# CDR3 mutations in a nanobody against a DUF4325 domain

The surface that the nanobody covers combines the target's N-terminal strand with neighbouring helices and loops, and mixes hydrophobic side chains with charged and polar ones. The target is a DUF4325 domain-containing protein from Burkholderiales. All structures and binding outcomes here come from computation, not from experiment.

Target sequence: MSQTVIDFGKLEGPVFTGRPRGEQLRTKLGVDALDESDQVVEVKIPDTTYSVSSSFVLGLFGKSVVHAGSKQAFYEKFHFQTSQLFRDVVDTCVTRALQNKTLFDH

Starting nanobody: QVQLQESGGGLVQAGGSLRLSCTASGRTFSKYNMGWFRQAPGKDREFVAAIDSSGGSTDNAGSVKGRFTISRDNAKNTVYLQMNSLKPEDTAVYYCAAFAGGIDSSTPPILYWGQGTQVTVSS

Modelled complex:
Amino acid sequence: MSQTVIDFGKLEGPVFTGRPRGEQLRTKLGVDALDESDQVVEVKIPDTTYSVSSSFVLGLFGKSVVHAGSKQAFYEKFHFQTSQLFRDVVDTCVTRALQNKTLFDH
Amino acid sequence: QVQLQESGGGLVQAGGSLRLSCTASGRTFSKYNMGWFRQAPGKDREFVAAIDSSGGSTDNAGSVKGRFTISRDNAKNTVYLQMNSLKPEDTAVYYCAAFAGGIDSSTPPILYWGQGTQVTVSS
Repeated sequence: MSQTVIDFGKLEGPVFTGRPRGEQLRTKLGVDALDESDQVVEVKIPDTTYSVSSSFVLGLFGKSVVHAGSKQAFYEKFHFQTSQLFRDVVDTCVTRALQNKTLFDH
Repeated sequence: QVQLQESGGGLVQAGGSLRLSCTASGRTFSKYNMGWFRQAPGKDREFVAAIDSSGGSTDNAGSVKGRFTISRDNAKNTVYLQMNSLKPEDTAVYYCAAFAGGIDSSTPPILYWGQGTQVTVSS
């Protein structure tokens, strides 16, 4: 067993909004370490999730998108198990992060 | 890139004690927060205990609080689980794990897992 999982069903939800909350969660989960590892990360956003905003996703995964360098590379690293609704939110975040990488300067 | 190997499992009578060890190979063990998980037959893997990279902070599942103690020796790249007052319900395969992030038991993504060691507590 070698599965690395981020399960939104086990996080403090069911509403996930705000870039600062996304950034706080990123630090708590150690996503920087996940980015640098060889591990593929499974991300589960179950149907019990009420809301996920693109600003939250940007805080949580935006740096990972920039680290990966492309949409394809990001999704090869992070495998999302989610509805199309929430996948569209993630896609929006990915597009924004790649269009304006200065959002993550520092 | 990090391999974790557990040892110290076995058969023990209820009320007895065991100490599990987990030794890391490869990269420096001392940078990781570490933990123990267990999986009983037919059940999901569950959190048991965690310790931060320095050894200064620990967390235990409620079901083992006061009975199990996690510790580490960074010079030996080893984490330990001292299990006292064992009960038949503690019977499980015990897994060592390295966390990507903090030791909050509610949402720990695991970077590396060990192979597991069987603990069997007879009544």

On the target, this surface includes V5 and I6 in a strand; K10, K28, L29, A33 and L34 in helices; and M1, Q3, T4, G30, S37, D38 and Q39 in loops. Nanobody numbering is sequential along the chain and follows no antibody scheme. Each step is compared with the best design so far, initially the starting nanobody, which the model cannot place on the target with confidence.

## 1. L111I

L111I, in the nanobody's CDR3 loop, is predicted to impair binding. Isoleucine keeps the size and hydrophobicity of leucine but branches closer to the backbone. Neither design has a reliable pose, so contacts cannot explain the difference, and L111 stays.

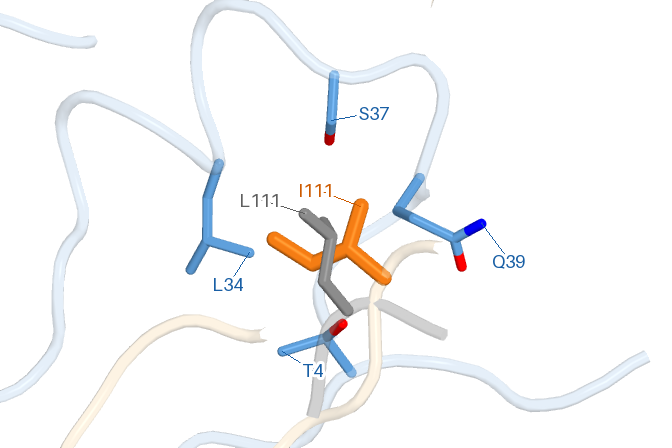
L111I near target T4, L34, S37 and Q39, with the old side chain gray, the new one orange and target residues blue. The close-ups each come from a single predicted structure, whose polar contacts are dashed; a bond that most other predictions lack is treated as absent in the text.

## 2. G102D+L111T

With G102D+L111T, the nanobody is less likely to bind, by the model. A flexible CDR3 glycine gains an acidic side chain, and the leucine becomes smaller and more polar. The placement remains uncertain, and neither mutation can be singled out. Both are dropped.

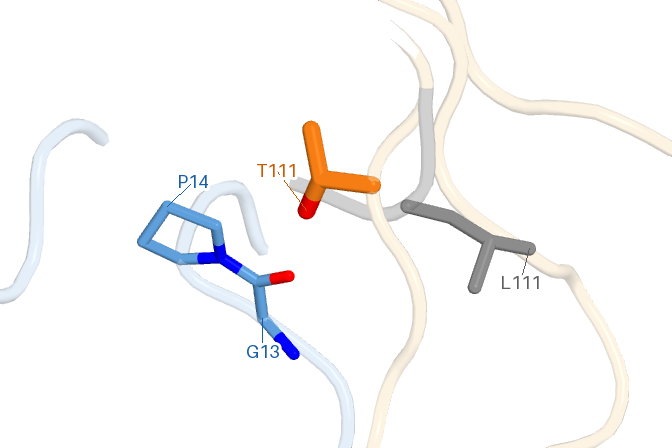
L111T near target G13 and P14, with the old binder laid onto the new pose.

## 3. P109D

P109D is predicted to impair binding. It replaces the second of two adjacent CDR3 prolines with a charged residue that allows more backbone movement. The loss of a rigid, nonpolar ring may matter, but no dependable contacts exist to check this against. P109 is retained.

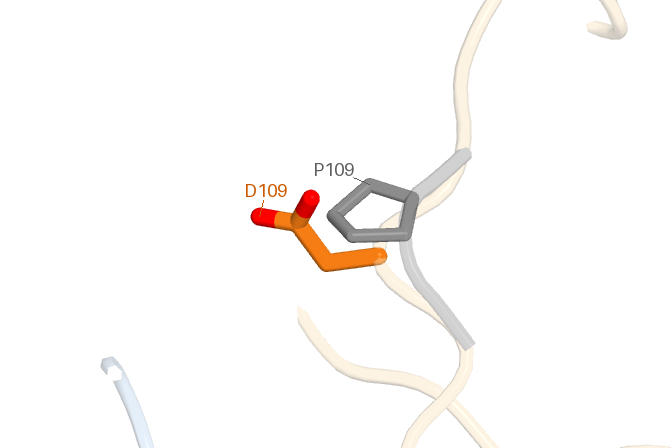
P109D, with the old binder laid onto the new pose and no target residue close enough to draw.

## 4. T107S+L111F

T107S+L111F makes binding less likely, by the model. Serine keeps the hydroxyl of T107 without its methyl group, while phenylalanine puts a larger aromatic ring at 111. The variant has no settled binding mode to reveal the cause and is set aside.

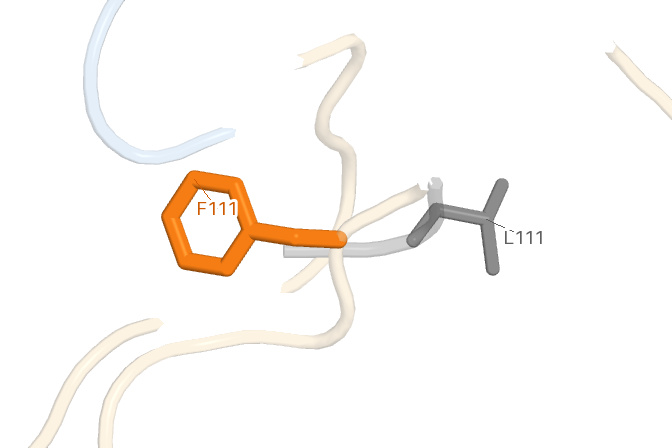
L111F, with the old binder laid onto the new pose and no target residue within drawing range.

## 5. G101P+T107S

For G101P+T107S, the prediction is impaired binding. Proline sharply restricts the backbone where glycine leaves it free. This second pairing of T107S still does not isolate the serine's effect, and the pose is too uncertain to help. The starting nanobody remains the best design so far.

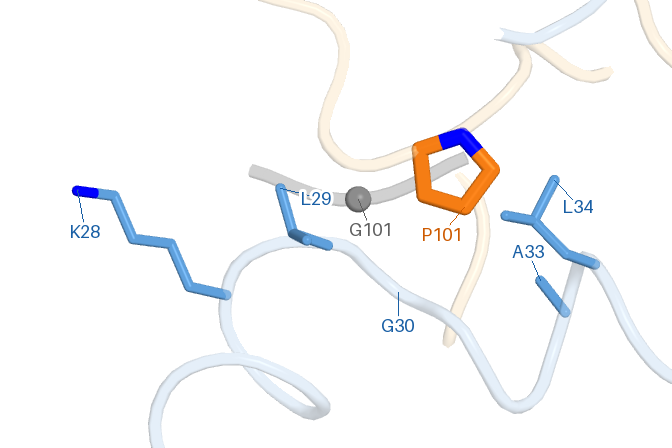
G101P near target K28, L29, G30, A33 and L34.

## 6. T107P

T107P leaves the nanobody less likely to bind, by the model. It removes a hydroxyl and a backbone hydrogen-bond donor, creating a run of three prolines in CDR3. That stiffer stretch brings no trustworthy pose, and the mutation is discarded.

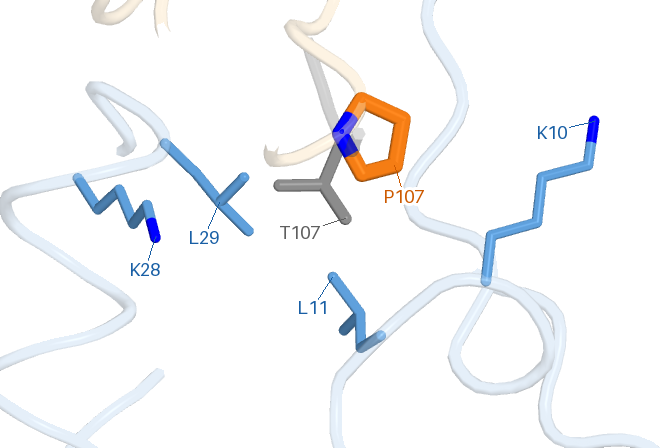
T107P near target K10, L11, K28 and L29.

## 7. P109T

P109T is predicted to impair binding. Threonine is uncharged, so the charge of aspartate in step 3 cannot be the whole explanation for losses at this position. Both mutations remove the proline ring, although neither gives contacts firm enough to interpret. The proline stays.

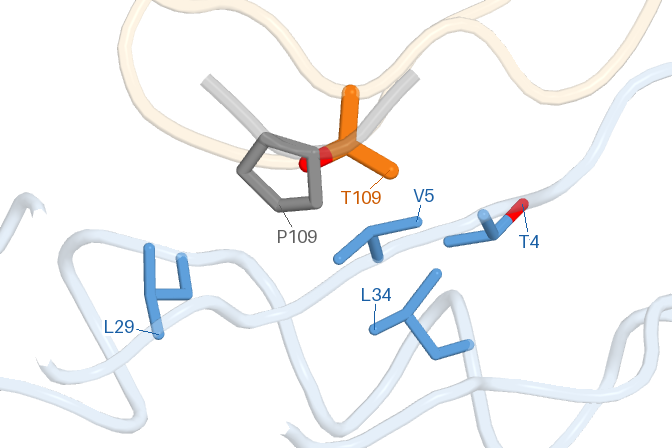
P109T near target T4, V5, L29 and L34.

## 8. G102N+Y112T

The model rates G102N+Y112T as less likely to bind. Position 102 gains a neutral amide, and the tyrosine at the end of CDR3 gives way to a much shorter hydroxyl-bearing side chain. The nanobody still lacks a clear placement, and the loss could come from either mutation. Neither is kept.

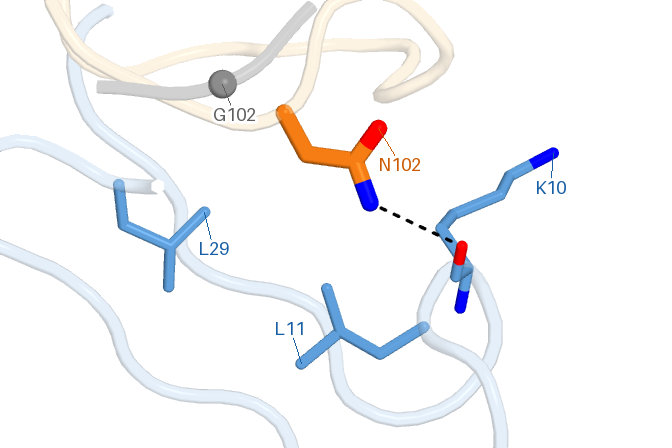
G102N near target K10, L11 and L29, with the old binder laid onto the new pose.

## 9. P109S

P109S is also predicted to impair binding, again without a reliable pose. Aspartate, threonine and serine all fare worse than proline here, which suggests that position 109 benefits from a constrained backbone, a nonpolar surface, or both. The starting sequence carries forward.

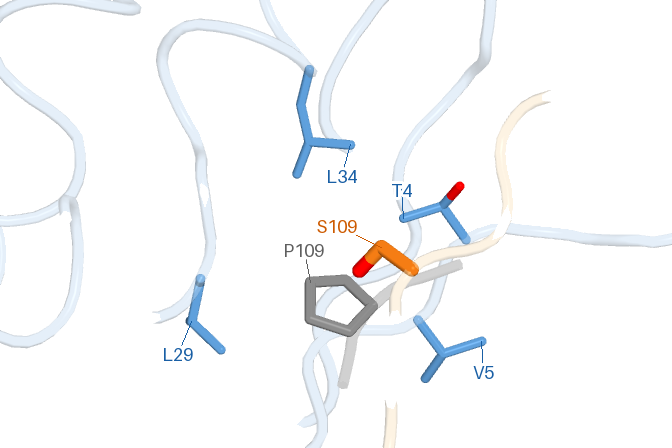
P109S near target T4, V5, L29 and L34.

## 10. G102R

G102R is predicted to improve binding greatly. The model now finds a credible pose, in which R102 lies against target K28 and the two residues share a hydrogen bond between their backbones.

Both side chains are positively charged, so this is not a salt bridge. Arginine's long aliphatic stem may supply packing that glycine cannot, and replacing glycine may steady the backbone for the hydrogen bond. The aspartate and asparagine tried earlier are shorter, but each came with another mutation. The G102R variant becomes the best design so far.

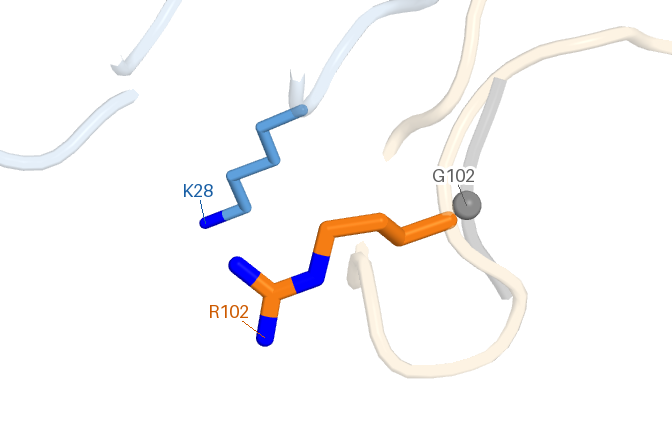
G102R beside target K28.

## 11. S105D+L111T

S105D+L111T is predicted to impair binding severely. In the best design so far, nanobody S105 rests against target K28, and L111 against target L34. The variant loses that defined pose.

An aspartate near a lysine might seem attractive, but the pair of mutations shows no such benefit. Threonine offers L34 less hydrophobic surface, a plausible cost that cannot be separated from the effect of S105D. Both are rejected.

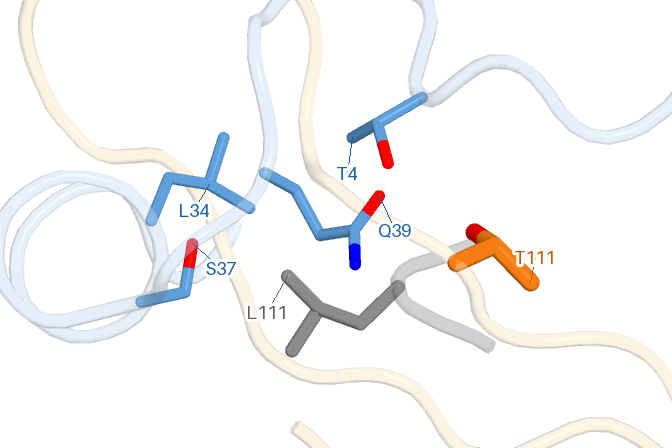
L111T near target T4, L34, S37 and Q39, with the variant laid onto the earlier design's pose.

## 12. Y112M

With Y112M, the nanobody is far less likely to bind, by the model. Y112 hydrogen-bonds to target D38 and packs against target Q39, whereas the methionine variant cannot be placed reliably. Methionine has neither a flat ring nor a hydroxyl, so it probably suits this polar loop less well. This single mutation shows that the prediction depends on the tyrosine, which stays.

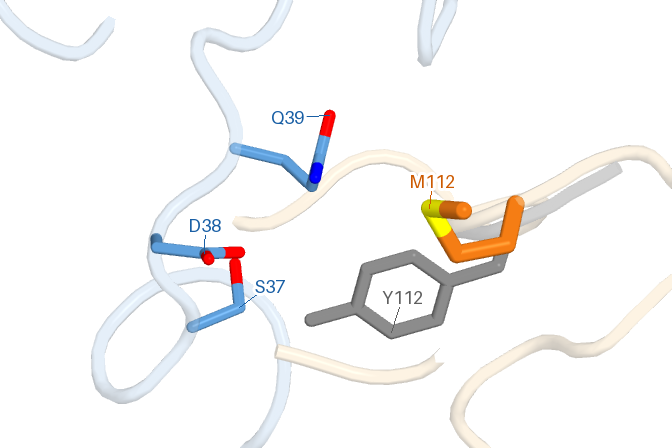
Y112M near target S37, D38 and Q39, with the variant laid onto the earlier design's pose.

## 13. G101M+Y112H

G101M+Y112H makes binding much less likely, by the model, and the pose becomes uncertain. Nanobody G101 only grazes target K28, L29 and G30, and a methionine there may crowd the loop or alter its turn. Histidine keeps a ring at 112 but has less reach than tyrosine toward target D38. Either change could account for the loss, and neither is adopted.

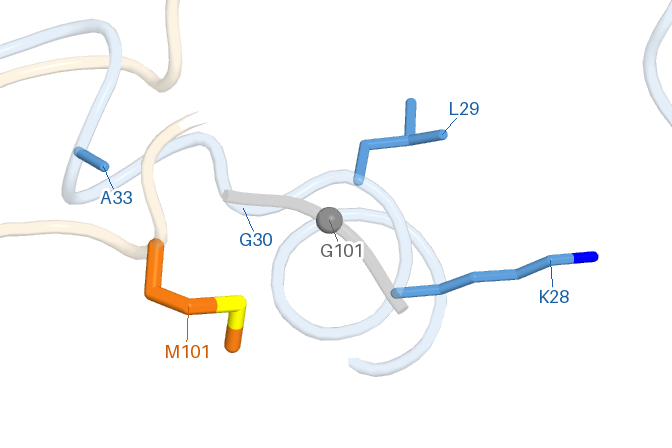
G101M near target K28, L29, G30 and A33, with the variant laid onto the earlier design's pose.

## 14. R102E+L111F

For R102E+L111F, the model predicts strongly impaired binding. The mutations replace both the arginine that meets target K28 and the leucine that meets target L34, and no dependable pose remains. Glutamate could in principle pair with the lysine, while phenylalanine may fit L34 poorly. Their effects are confounded, but opposite charge alone does not preserve the interface. R102 and L111 remain.

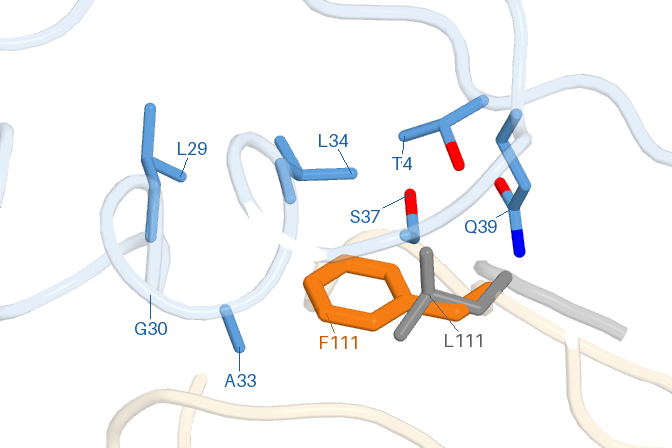
L111F near target T4, L29, G30, A33, L34, S37 and Q39.

## 15. T107D+I110N

T107D+I110N is predicted to impair binding by a wide margin. Before the change, nanobody T107 lies against target K10 and I110 makes a backbone hydrogen bond to target T4. Afterwards, the placement is unresolved.

Asparagine retains the backbone groups for that bond, but it favors extended conformations less than isoleucine and may hold them differently. Any attraction between the new aspartate and K10 is not enough to save the pair, which is dropped.

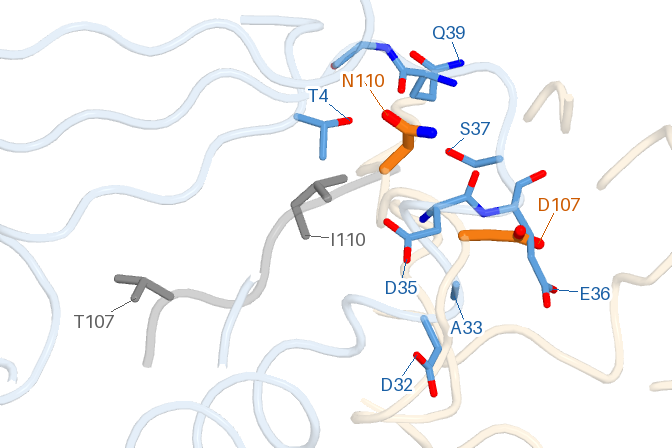
T107D+I110N with target T4, A33, S37, Q39 and nearby residues, the variant laid onto the earlier design's pose.

## 16. G101Y+Y112L

The G101Y+Y112L variant is far less likely to bind, by the model, and has no stable placement. It puts a bulky ring where glycine skims target K28, L29 and G30, and a purely hydrophobic side chain where tyrosine hydrogen-bonds to target D38. The result agrees with step 12 on the value of Y112, so it says little about G101Y alone. Neither mutation carries forward.

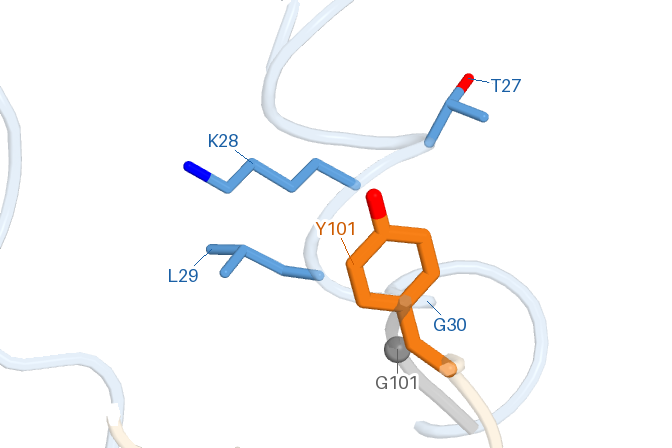
G101Y near target T27, K28, L29 and G30, with the variant laid onto the earlier design's pose.

## 17. A100G+G101K

A100G+G101K is predicted to impair binding sharply, with the pose again in doubt. Nanobody A100 makes only light contact with target G30 and A33, as G101 does with the K28–G30 stretch. Such faint contacts hardly explain a large loss. Shifting the glycine and adding a long, charged side chain may instead disturb the loop just before R102. The original residues are kept.

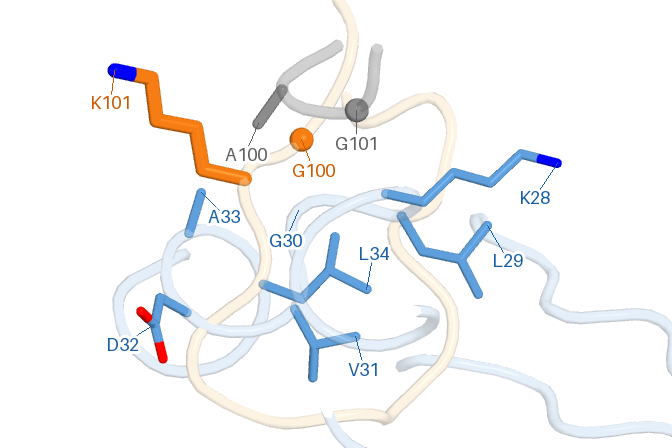
A100G+G101K near target K28 through L34, with the variant laid onto the earlier design's pose.

## 18. L111H

L111H makes the nanobody much less likely to bind, by the model. The leucine's packing against target L34 gives way to an undefined pose. A polar, planar histidine is probably a poor partner for that aliphatic side chain. Since isoleucine also fares worse in the starting nanobody, shape seems to matter alongside hydrophobicity. L111 stays.

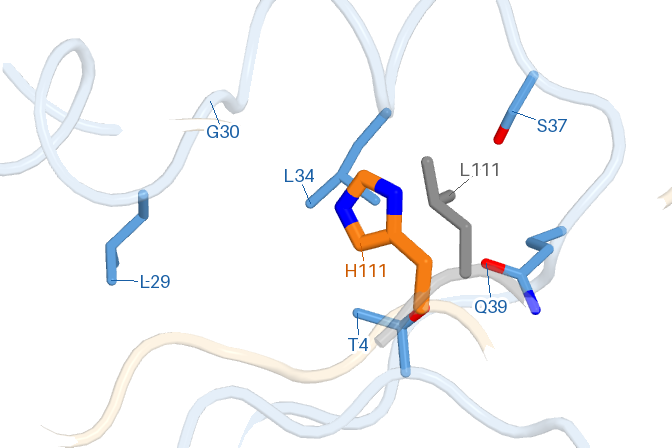
L111H near target T4, L29, G30, L34, S37 and Q39.

## 19. T107H+P108I

T107H+P108I is predicted to improve binding. H107 packs against target K10, as threonine does before it. P108 has no consistent contact with the target, whereas I108 lies against K28 and L29.

Isoleucine suits both the leucine and the nonpolar stem of the lysine, so this added packing is a plausible source of the gain. Neither mutation is tested alone, however, and histidine may contribute too. Both are kept.

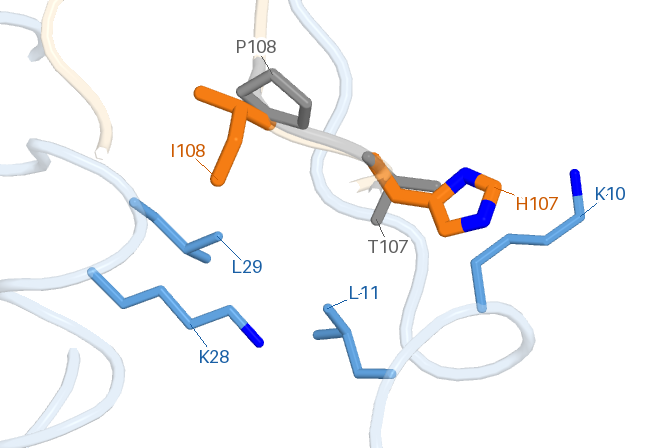
T107H+P108I near target K10, L11, K28 and L29.

## Final design

The best design overall carries G102R+T107H+P108I. By the model, it is far more likely to bind than the starting nanobody, although confidence in its interface is only moderate.

Final sequence: QVQLQESGGGLVQAGGSLRLSCTASGRTFSKYNMGWFRQAPGKDREFVAAIDSSGGSTDNAGSVKGRFTISRDNAKNTVYLQMNSLKPEDTAVYYCAAFAGRIDSSHIPILYWGQGTQVTVSS

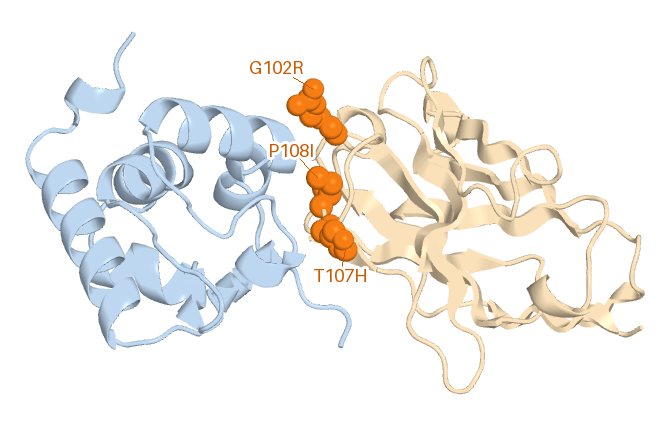
The final complex, with the target pale blue, the nanobody pale orange and side chains that differ from the start as orange spheres.

## What the predictions favor on this target

CDR3 carries most of the modelled interface. At its centre, the predictions favor compact nonpolar side chains: nanobody I108 against target K28 and L29, P109 against I6, L29 and L34, and L111 against L34 and Q39.

Hydrogen bonds flank this packing. Arginine is favored at 102, where it packs against target K28 and bonds to its backbone. The backbone of I110 bonds to target T4, and tyrosine at 112 bonds to D38 while lying against Q39. Nanobody S105 and H107 add contacts with target K28 and K10, respectively. In the unmutated framework, Q1 meets target D38 and R45 meets target M1.

The predictions argue against polar residues at 109, departures from leucine at 111 and loss of the tyrosine at 112. Replacing G101 and placing acidic residues near the target's lysines also fare poorly, though these changes appear only in pairs. The favored designs meet those lysines through packing and backbone hydrogen bonding rather than opposite charge.